Researcher: The target is a bacterial phosphoribosylpyrophosphate synthetase, with this sequence: MYKDMADAVESMKEKGFTHTYKISENAITCQELEREFDIENLSIVDSYSHDSGTDPGSESTVYSIESKDGVKGTLVLGFGMYSDPNKAKLIDRLLKKG

The starting antibody Fv, numbered sequentially along each chain, is: VH: QVQLQESGPGLVKPSETLSLTCTVSGFPVKYGPWHWVRQAPGKGLEWLGVIMPPDLTIYNTPFTSRLTISVDTSKNQFSLKLSSVTAADTAVYYCARMEEGSLEHWGQGTLVTVSS VL: EIVLTQSPDFQSVTPKEKVTITCRASQSVKSYLHWYQQKPDQSPKLLIKHATTLHSGIPSRFSGSGSGTDFTLTINSLEAEDAATYYCQQTSDKHLTFGQGTKLEIK

Modelled complex:
């Protein structure tokens, strides 16, 4: 269990989750590799939710993600991504796998 | 198919805590978002809050001091506690799941009456 | 808080006629506006998501239009089972809000 977001991110980095996954309208991509990933090739390893309480729009969950070919990274999801119809579809597919 | 079912006491005394549980089937409660919505008799729908598990919550402003939403992954349930209730908290309470950006899945609702 | 104001509050309608219900937001919600139908003693049911997208299983006589602050739900050729209360709802802000509701009754 993580104490806060900084602890979660640091712990994930120590376990090798150093890449940055992003969710776009139609795909999940790795920022550093400039590469799109199929949802079927991604697995959630762990998660942490952060609620700042005082910073509107900062509420988020970080997931540690590993691809079948070993690309380990983090994906940060805020509430707005759950409201977006295309991103929400990708998120639901990813979550239904696990 | 995601299915939701509310449960809890139908009668709560003023000043006490209203406590409800939503049982989820067909999807892991570990992953959200999970919402609570209520409707006072003869009135409209009022959004109470959401949890994105494990513990990311957003509460509607009037309820921030009284409302707690939580998840029990072992029972695949999420719950609502509303403290210090009054007659104004008498309502049908619904649980719901947000899917593709809207509240696509709803429980059947449970009436909670706050009365002496 | 984003306030959603529906018009009318109540309407008595004749079967097979066209019905329009409006929803006005106090600030832009872009297309993050959804419509629900609620029949007596039932839970709400999603009709239209993201202003214009018909939800699976909903009859094609229902349609939605608008963006920003002004939205319309249209029922073309009203049927008796459409007697219900209709709510708009926004997800543009993390504090979700519903409109006050529009009740439709059959003449």

Modeller: All structures and binding outcomes here are inferred by computation, not measured.

Researcher: What happens with VH Y31H+P54A?

Modeller: VH Tyr31 rests against target Leu95, and VH Pro54 against target Ser49. The pair ranks better and becomes the working design. His31 keeps the Leu95 contact and adds a hydrogen bond to its backbone, while the Ala54 backbone hydrogen-bonds to Ser49. Removing proline frees a backbone NH, which may suit this target strand, but neither replacement can be credited alone.

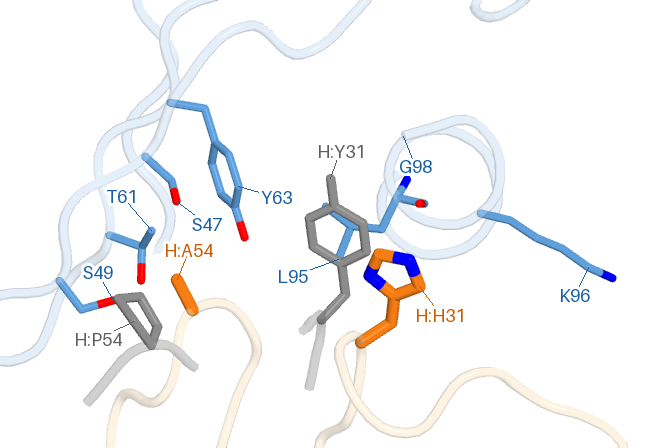
VH Y31H+P54A near target Ser49, Leu95 and Lys96, with old side chains gray, new ones orange and target residues blue. The close-ups each come from a single predicted structure, whose polar contacts are dashed; a bond that most other predictions lack is treated as absent in the text.

Researcher: How about VH T57V + VL K94I?

Modeller: VH Thr57 hydrogen-bonds to target Asp51. VL Lys94 forms a salt bridge with target Glu59, touches Phe79 and hydrogen-bonds to the Asp55 backbone. This design ranks worse and is set aside. Val57 only grazes target Ser52, and Ile94 lies against target Pro56 and Phe79. These acidic surroundings probably prefer polar partners, though the cost could come from either replacement.

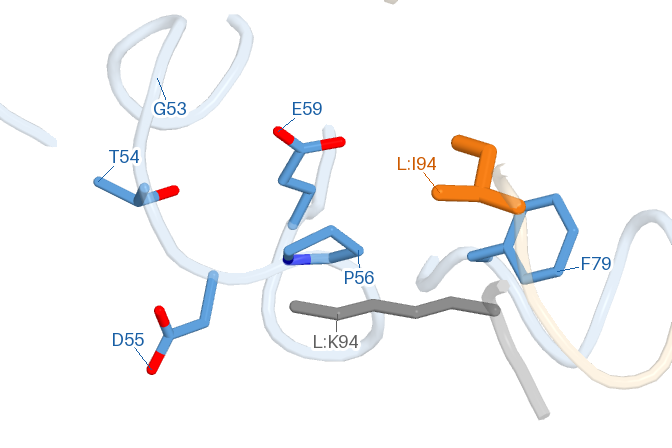
VL K94I beside target Asp55, Pro56, Glu59 and Phe79.

Researcher: And VH L56K+M98I?

Modeller: VH Leu56 sits against target Ser49, Asp51, Glu59 and Ser60, while VH Met98 meets target Phe79 and Tyr82. The result ranks far worse, so the working design stays. The complex cannot be modelled reliably, leaving no contacts to explain the drop or separate the two replacements.

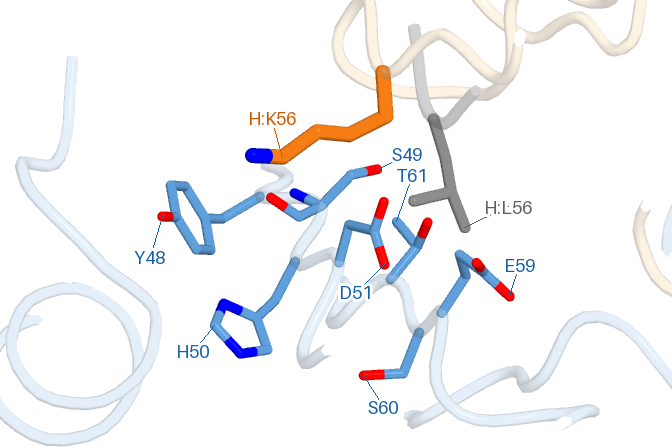
VH L56K among target Ser49, Asp51, Glu59 and Ser60.

Researcher: What does VH P53M do?

Modeller: VH Pro53 nestles against Tyr82 and Leu95, both helical target residues. With methionine the design ranks far worse, and proline is kept. No dependable binding arrangement emerges. Proline's compact ring may fit this spot, or hold the loop in shape, in a way a long flexible chain cannot.

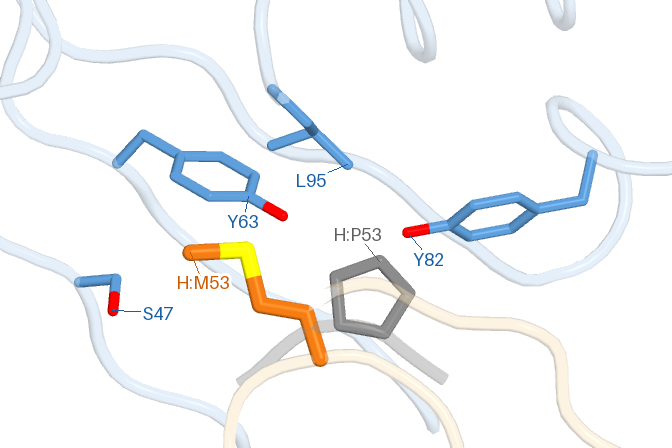
VH P53M with target Tyr63, Tyr82 and Leu95.

Researcher: What about VL T91G?

Modeller: VL Thr91 hydrogen-bonds through its backbone to target Ser83. Glycine ranks worse and is not adopted. That bond survives, and VL Lys94 gains a contact with target Pro56. However, VH Leu56, VH Met98 and VL Leu96 lose touch with target Ser60, Tyr82 and Phe79, respectively. A more flexible loop may unsettle the surrounding packing.

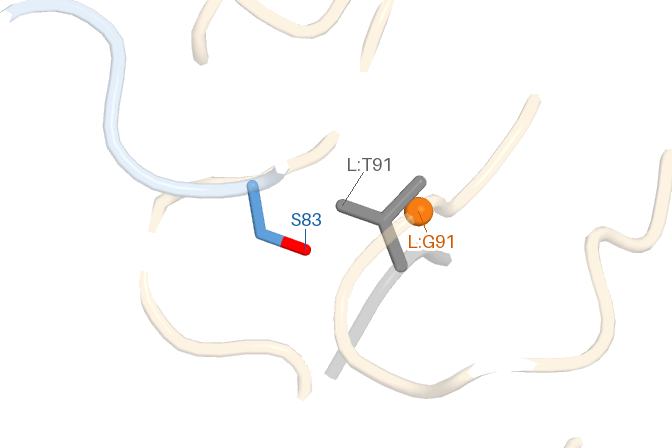
VL T91G next to target Ser83.

Researcher: How does VH P28S fare?

Modeller: VH Pro28, in CDR-H1, makes no lasting contact with the target. The replacement ranks better and joins the working design. Serine makes no lasting contact either, and the bond from VL Thr91 to target Ser83 disappears, so contacts do not explain the gain. A change in the loop's preferred shape is one possibility.

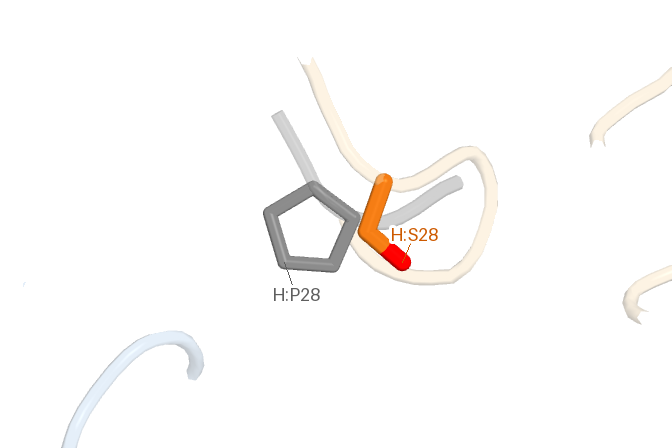
VH P28S, with no target residue close enough to draw.

Researcher: What comes of VH P53L+A54V?

Modeller: VH Pro53 touches target Tyr82 and Leu95, and VH Ala54 has its backbone bond to target Ser49. This pair ranks far worse and is dropped. Leu53 lies against target Tyr48, Ser49 and Thr61 instead, and Val54 has no stable partner. Among other shifts, VH Thr57 loses its bond to target Asp51, while VH Glu99 gains a salt bridge to target Lys96 but approaches the like-charged Asp92. The added bulk probably displaces CDR-H2.

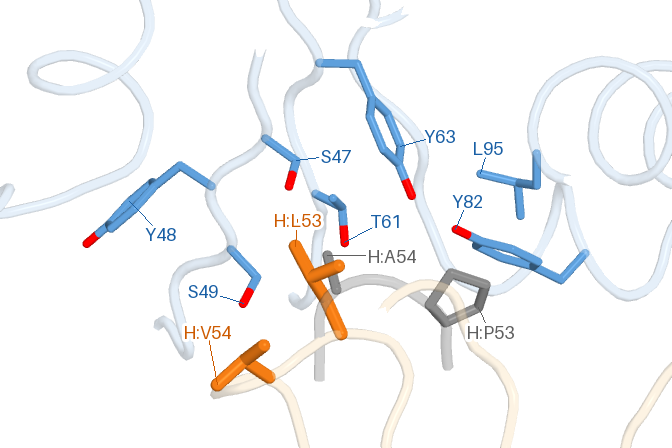
VH P53L+A54V with target Tyr48, Ser49, Thr61, Tyr82 and Leu95.

Researcher: And VH P33V?

Modeller: VH Pro33 leans on target Tyr82. Valine ranks better and is carried forward. It still touches Tyr82, and VL Tyr32 gains a hydrogen bond to target Asp84, although Tyr82 loses its contact with VH Met98 and its backbone bond with VH Gly101. A small hydrophobic side chain suits an aromatic neighbour, and valine may let the interface settle differently, but these mixed changes give no single cause.

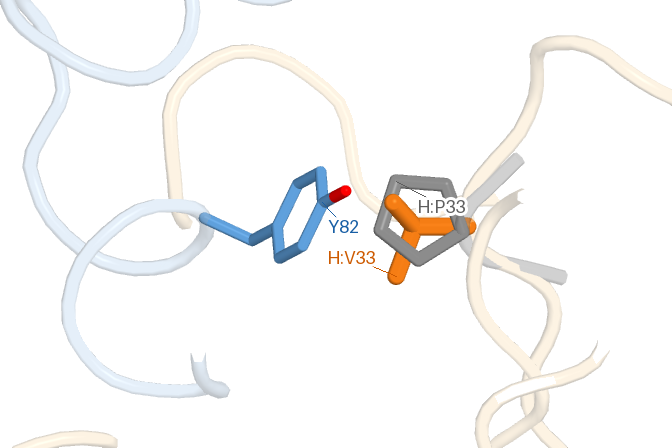
VH P33V beside target Tyr82.

Researcher: What is the effect of VH L56H?

Modeller: VH Leu56 now lies against target Ser49, Glu59 and Ser60. The design ranks far worse, so leucine remains. Histidine keeps those neighbours and even adds a hydrogen bond to target Thr61, so the contacts alone do not account for the result. Its flat polar ring may fit less well, or cost more to strip of water than the new bond repays.

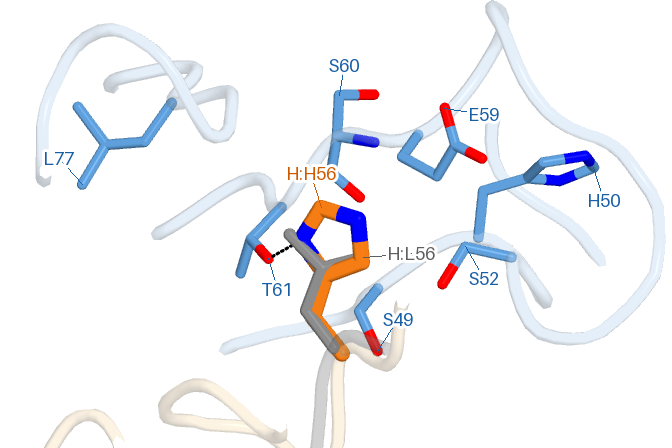
VH L56H among target Ser49, Glu59, Ser60 and Thr61.

Researcher: How does VL Y32E compare?

Modeller: VL Tyr32 hydrogen-bonds to target Asp84. Glutamate ranks worse, leaving the working design unchanged. It loses that bond and only brushes target Ser83. A negative side chain near an aspartate is probably a poor substitute for a hydroxyl that can donate a hydrogen bond.

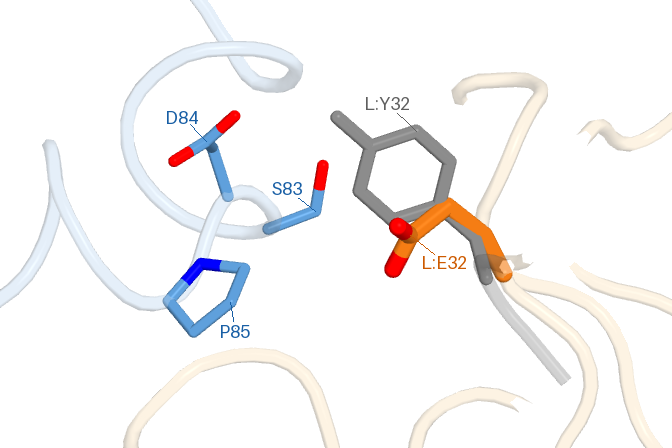
VL Y32E near target Ser83, Asp84 and Pro85.

Researcher: What happens with VH A54T?

Modeller: The VH Ala54 backbone bonds to target Ser49. Threonine ranks far worse and is discarded. The antibody's placement is too uncertain to read contacts from. Threonine branches close to the backbone, like the valine in the earlier paired replacement, which suggests little tolerance for that shape beside the target strand.

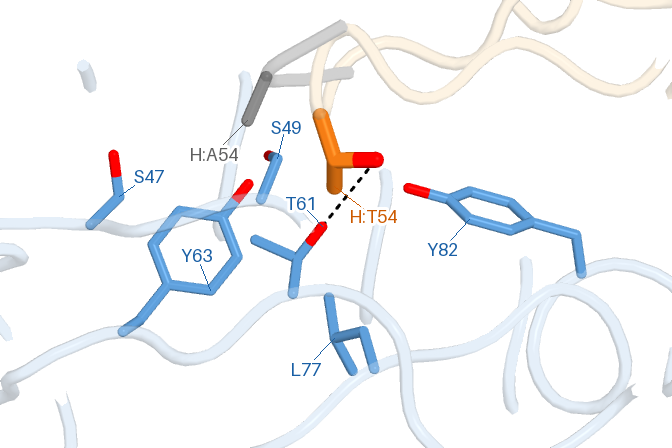
VH A54T with target Ser47, Ser49, Thr61 and Tyr63.

Researcher: And VL S92D?

Modeller: VL Ser92 has no persistent target partner. The design ranks about the same, and serine stays. Aspartate finds no partner either, so the added charge probably sits where it matters little.

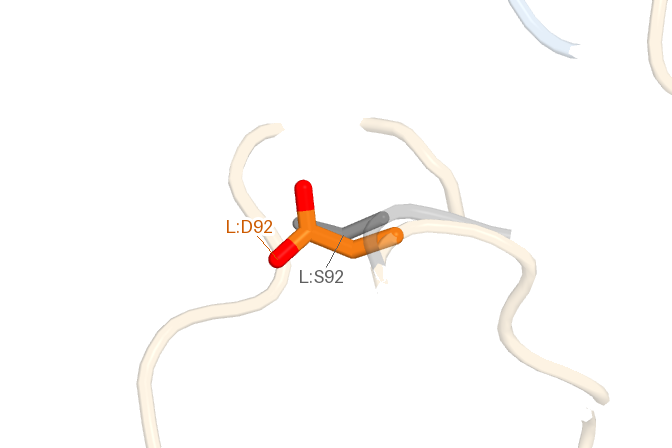
VL S92D, with no target residue near enough to show.

Researcher: What about VH L56F + VL Y32I?

Modeller: VH Leu56 touches target Ser49, Glu59 and Ser60, and VL Tyr32 bonds to target Asp84. Together the replacements rank far worse, and neither is kept. Phe56 leaves Ser49, keeps Glu59 and Ser60, and reaches target Gly78 and Tyr82, while VH Pro53 loses Tyr82. Ile32 merely skims target Ser83, though VL Thr91 regains its bond there. Crowding by the ring and loss of the Asp84 bond could both contribute.

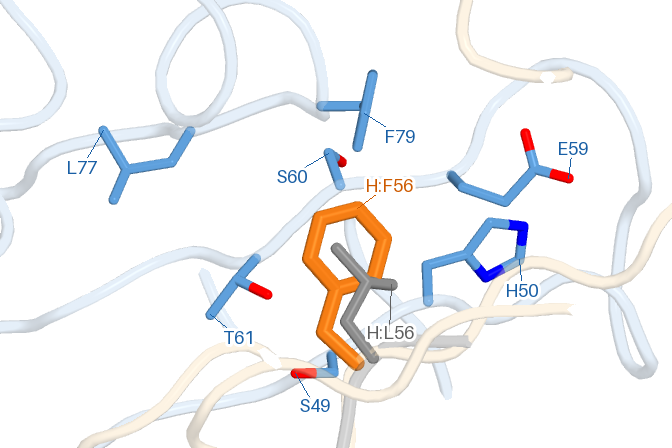
VH L56F among target Ser49, Glu59, Ser60 and Phe79.

Researcher: How does VH M52F turn out?

Modeller: VH Met52 lies against target Phe79 and Tyr82. Phenylalanine ranks worse, so methionine is retained. The ring touches only Tyr82, and VH Ile58 and Met98 also lose Phe79, although VL Thr91 again bonds to target Ser83. Flexible methionine probably adapts to the two aromatic rings more easily than another rigid ring does.

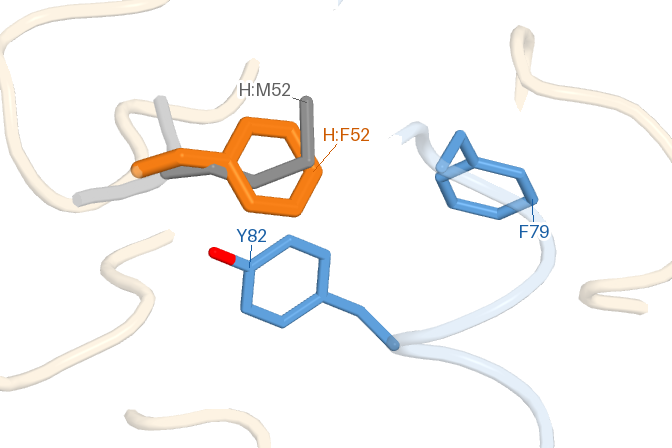
VH M52F beside target Phe79 and Tyr82.

Researcher: What does VH P53K do?

Modeller: VH Pro53 still rests on target Tyr82 and Leu95. Lysine ranks far worse and is not taken up. There is no trustworthy model of the complex. A charge may be unwelcome on this hydrophobic patch, but uncharged methionine also fares badly, so extra length or loss of proline's backbone restraint is the likelier shared cause.

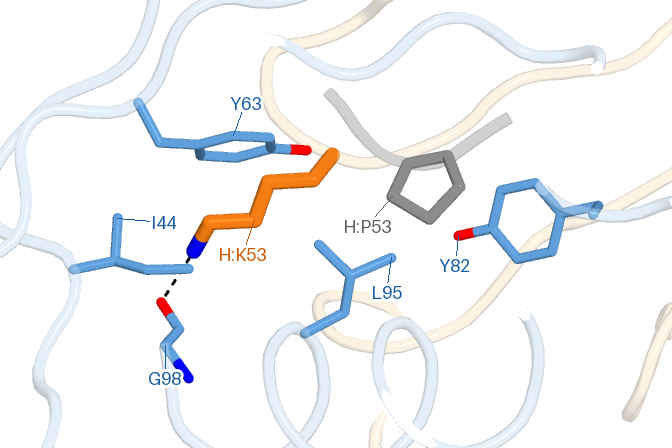
VH P53K near target Tyr63, Tyr82 and Leu95.

Researcher: Which design ranks best overall?

Modeller: The one carrying VH P28S+Y31H+P33V+P54A, with VL unchanged. It ranks far better than the start, and its interface is predicted with moderate confidence. Its sequence is: VH: QVQLQESGPGLVKPSETLSLTCTVSGFSVKHGVWHWVRQAPGKGLEWLGVIMPADLTIYNTPFTSRLTISVDTSKNQFSLKLSSVTAADTAVYYCARMEEGSLEHWGQGTLVTVSS VL: EIVLTQSPDFQSVTPKEKVTITCRASQSVKSYLHWYQQKPDQSPKLLIKHATTLHSGIPSRFSGSGSGTDFTLTINSLEAEDAATYYCQQTSDKHLTFGQGTKLEIK

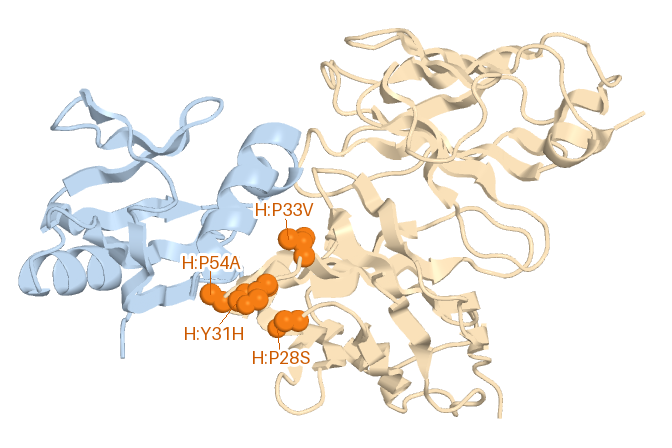
The whole final complex, with the target pale blue, the binder pale orange and side chains that differ from the start as orange spheres.

Researcher: What does this target want from a binder?

Modeller: The predictions favor a close hydrophobic fit around target Phe79 and Tyr82. VH Met52 spans both. VH Ile58, VH Met98 and VL Leu96 cover Phe79, while VH Val33 and Pro53 meet Tyr82. CDR-H2 looks especially demanding, preferring flexible methionine at VH 52, proline at 53, small alanine at 54 with its backbone bonded to target Ser49, and leucine at 56.

Around that core, they favor polar partners for the target's acidic loop residues: VL Lys94 for Glu59 and VL Tyr32 for Asp84. CDR-H1 offers room for predicted gains, with VH Ser28, His31 and Val33. The evidence for His31, for Ala54 over proline, and for Lys94 comes from paired replacements only.

They disfavor long side chains at VH 53, branching at VH 54, aromatic rings at VH 52 or 56, glutamate at VL 32 and glycine at VL 91. An extra hydrogen bond does not by itself improve predicted binding, so preserving the fit of CDR-H2 comes first.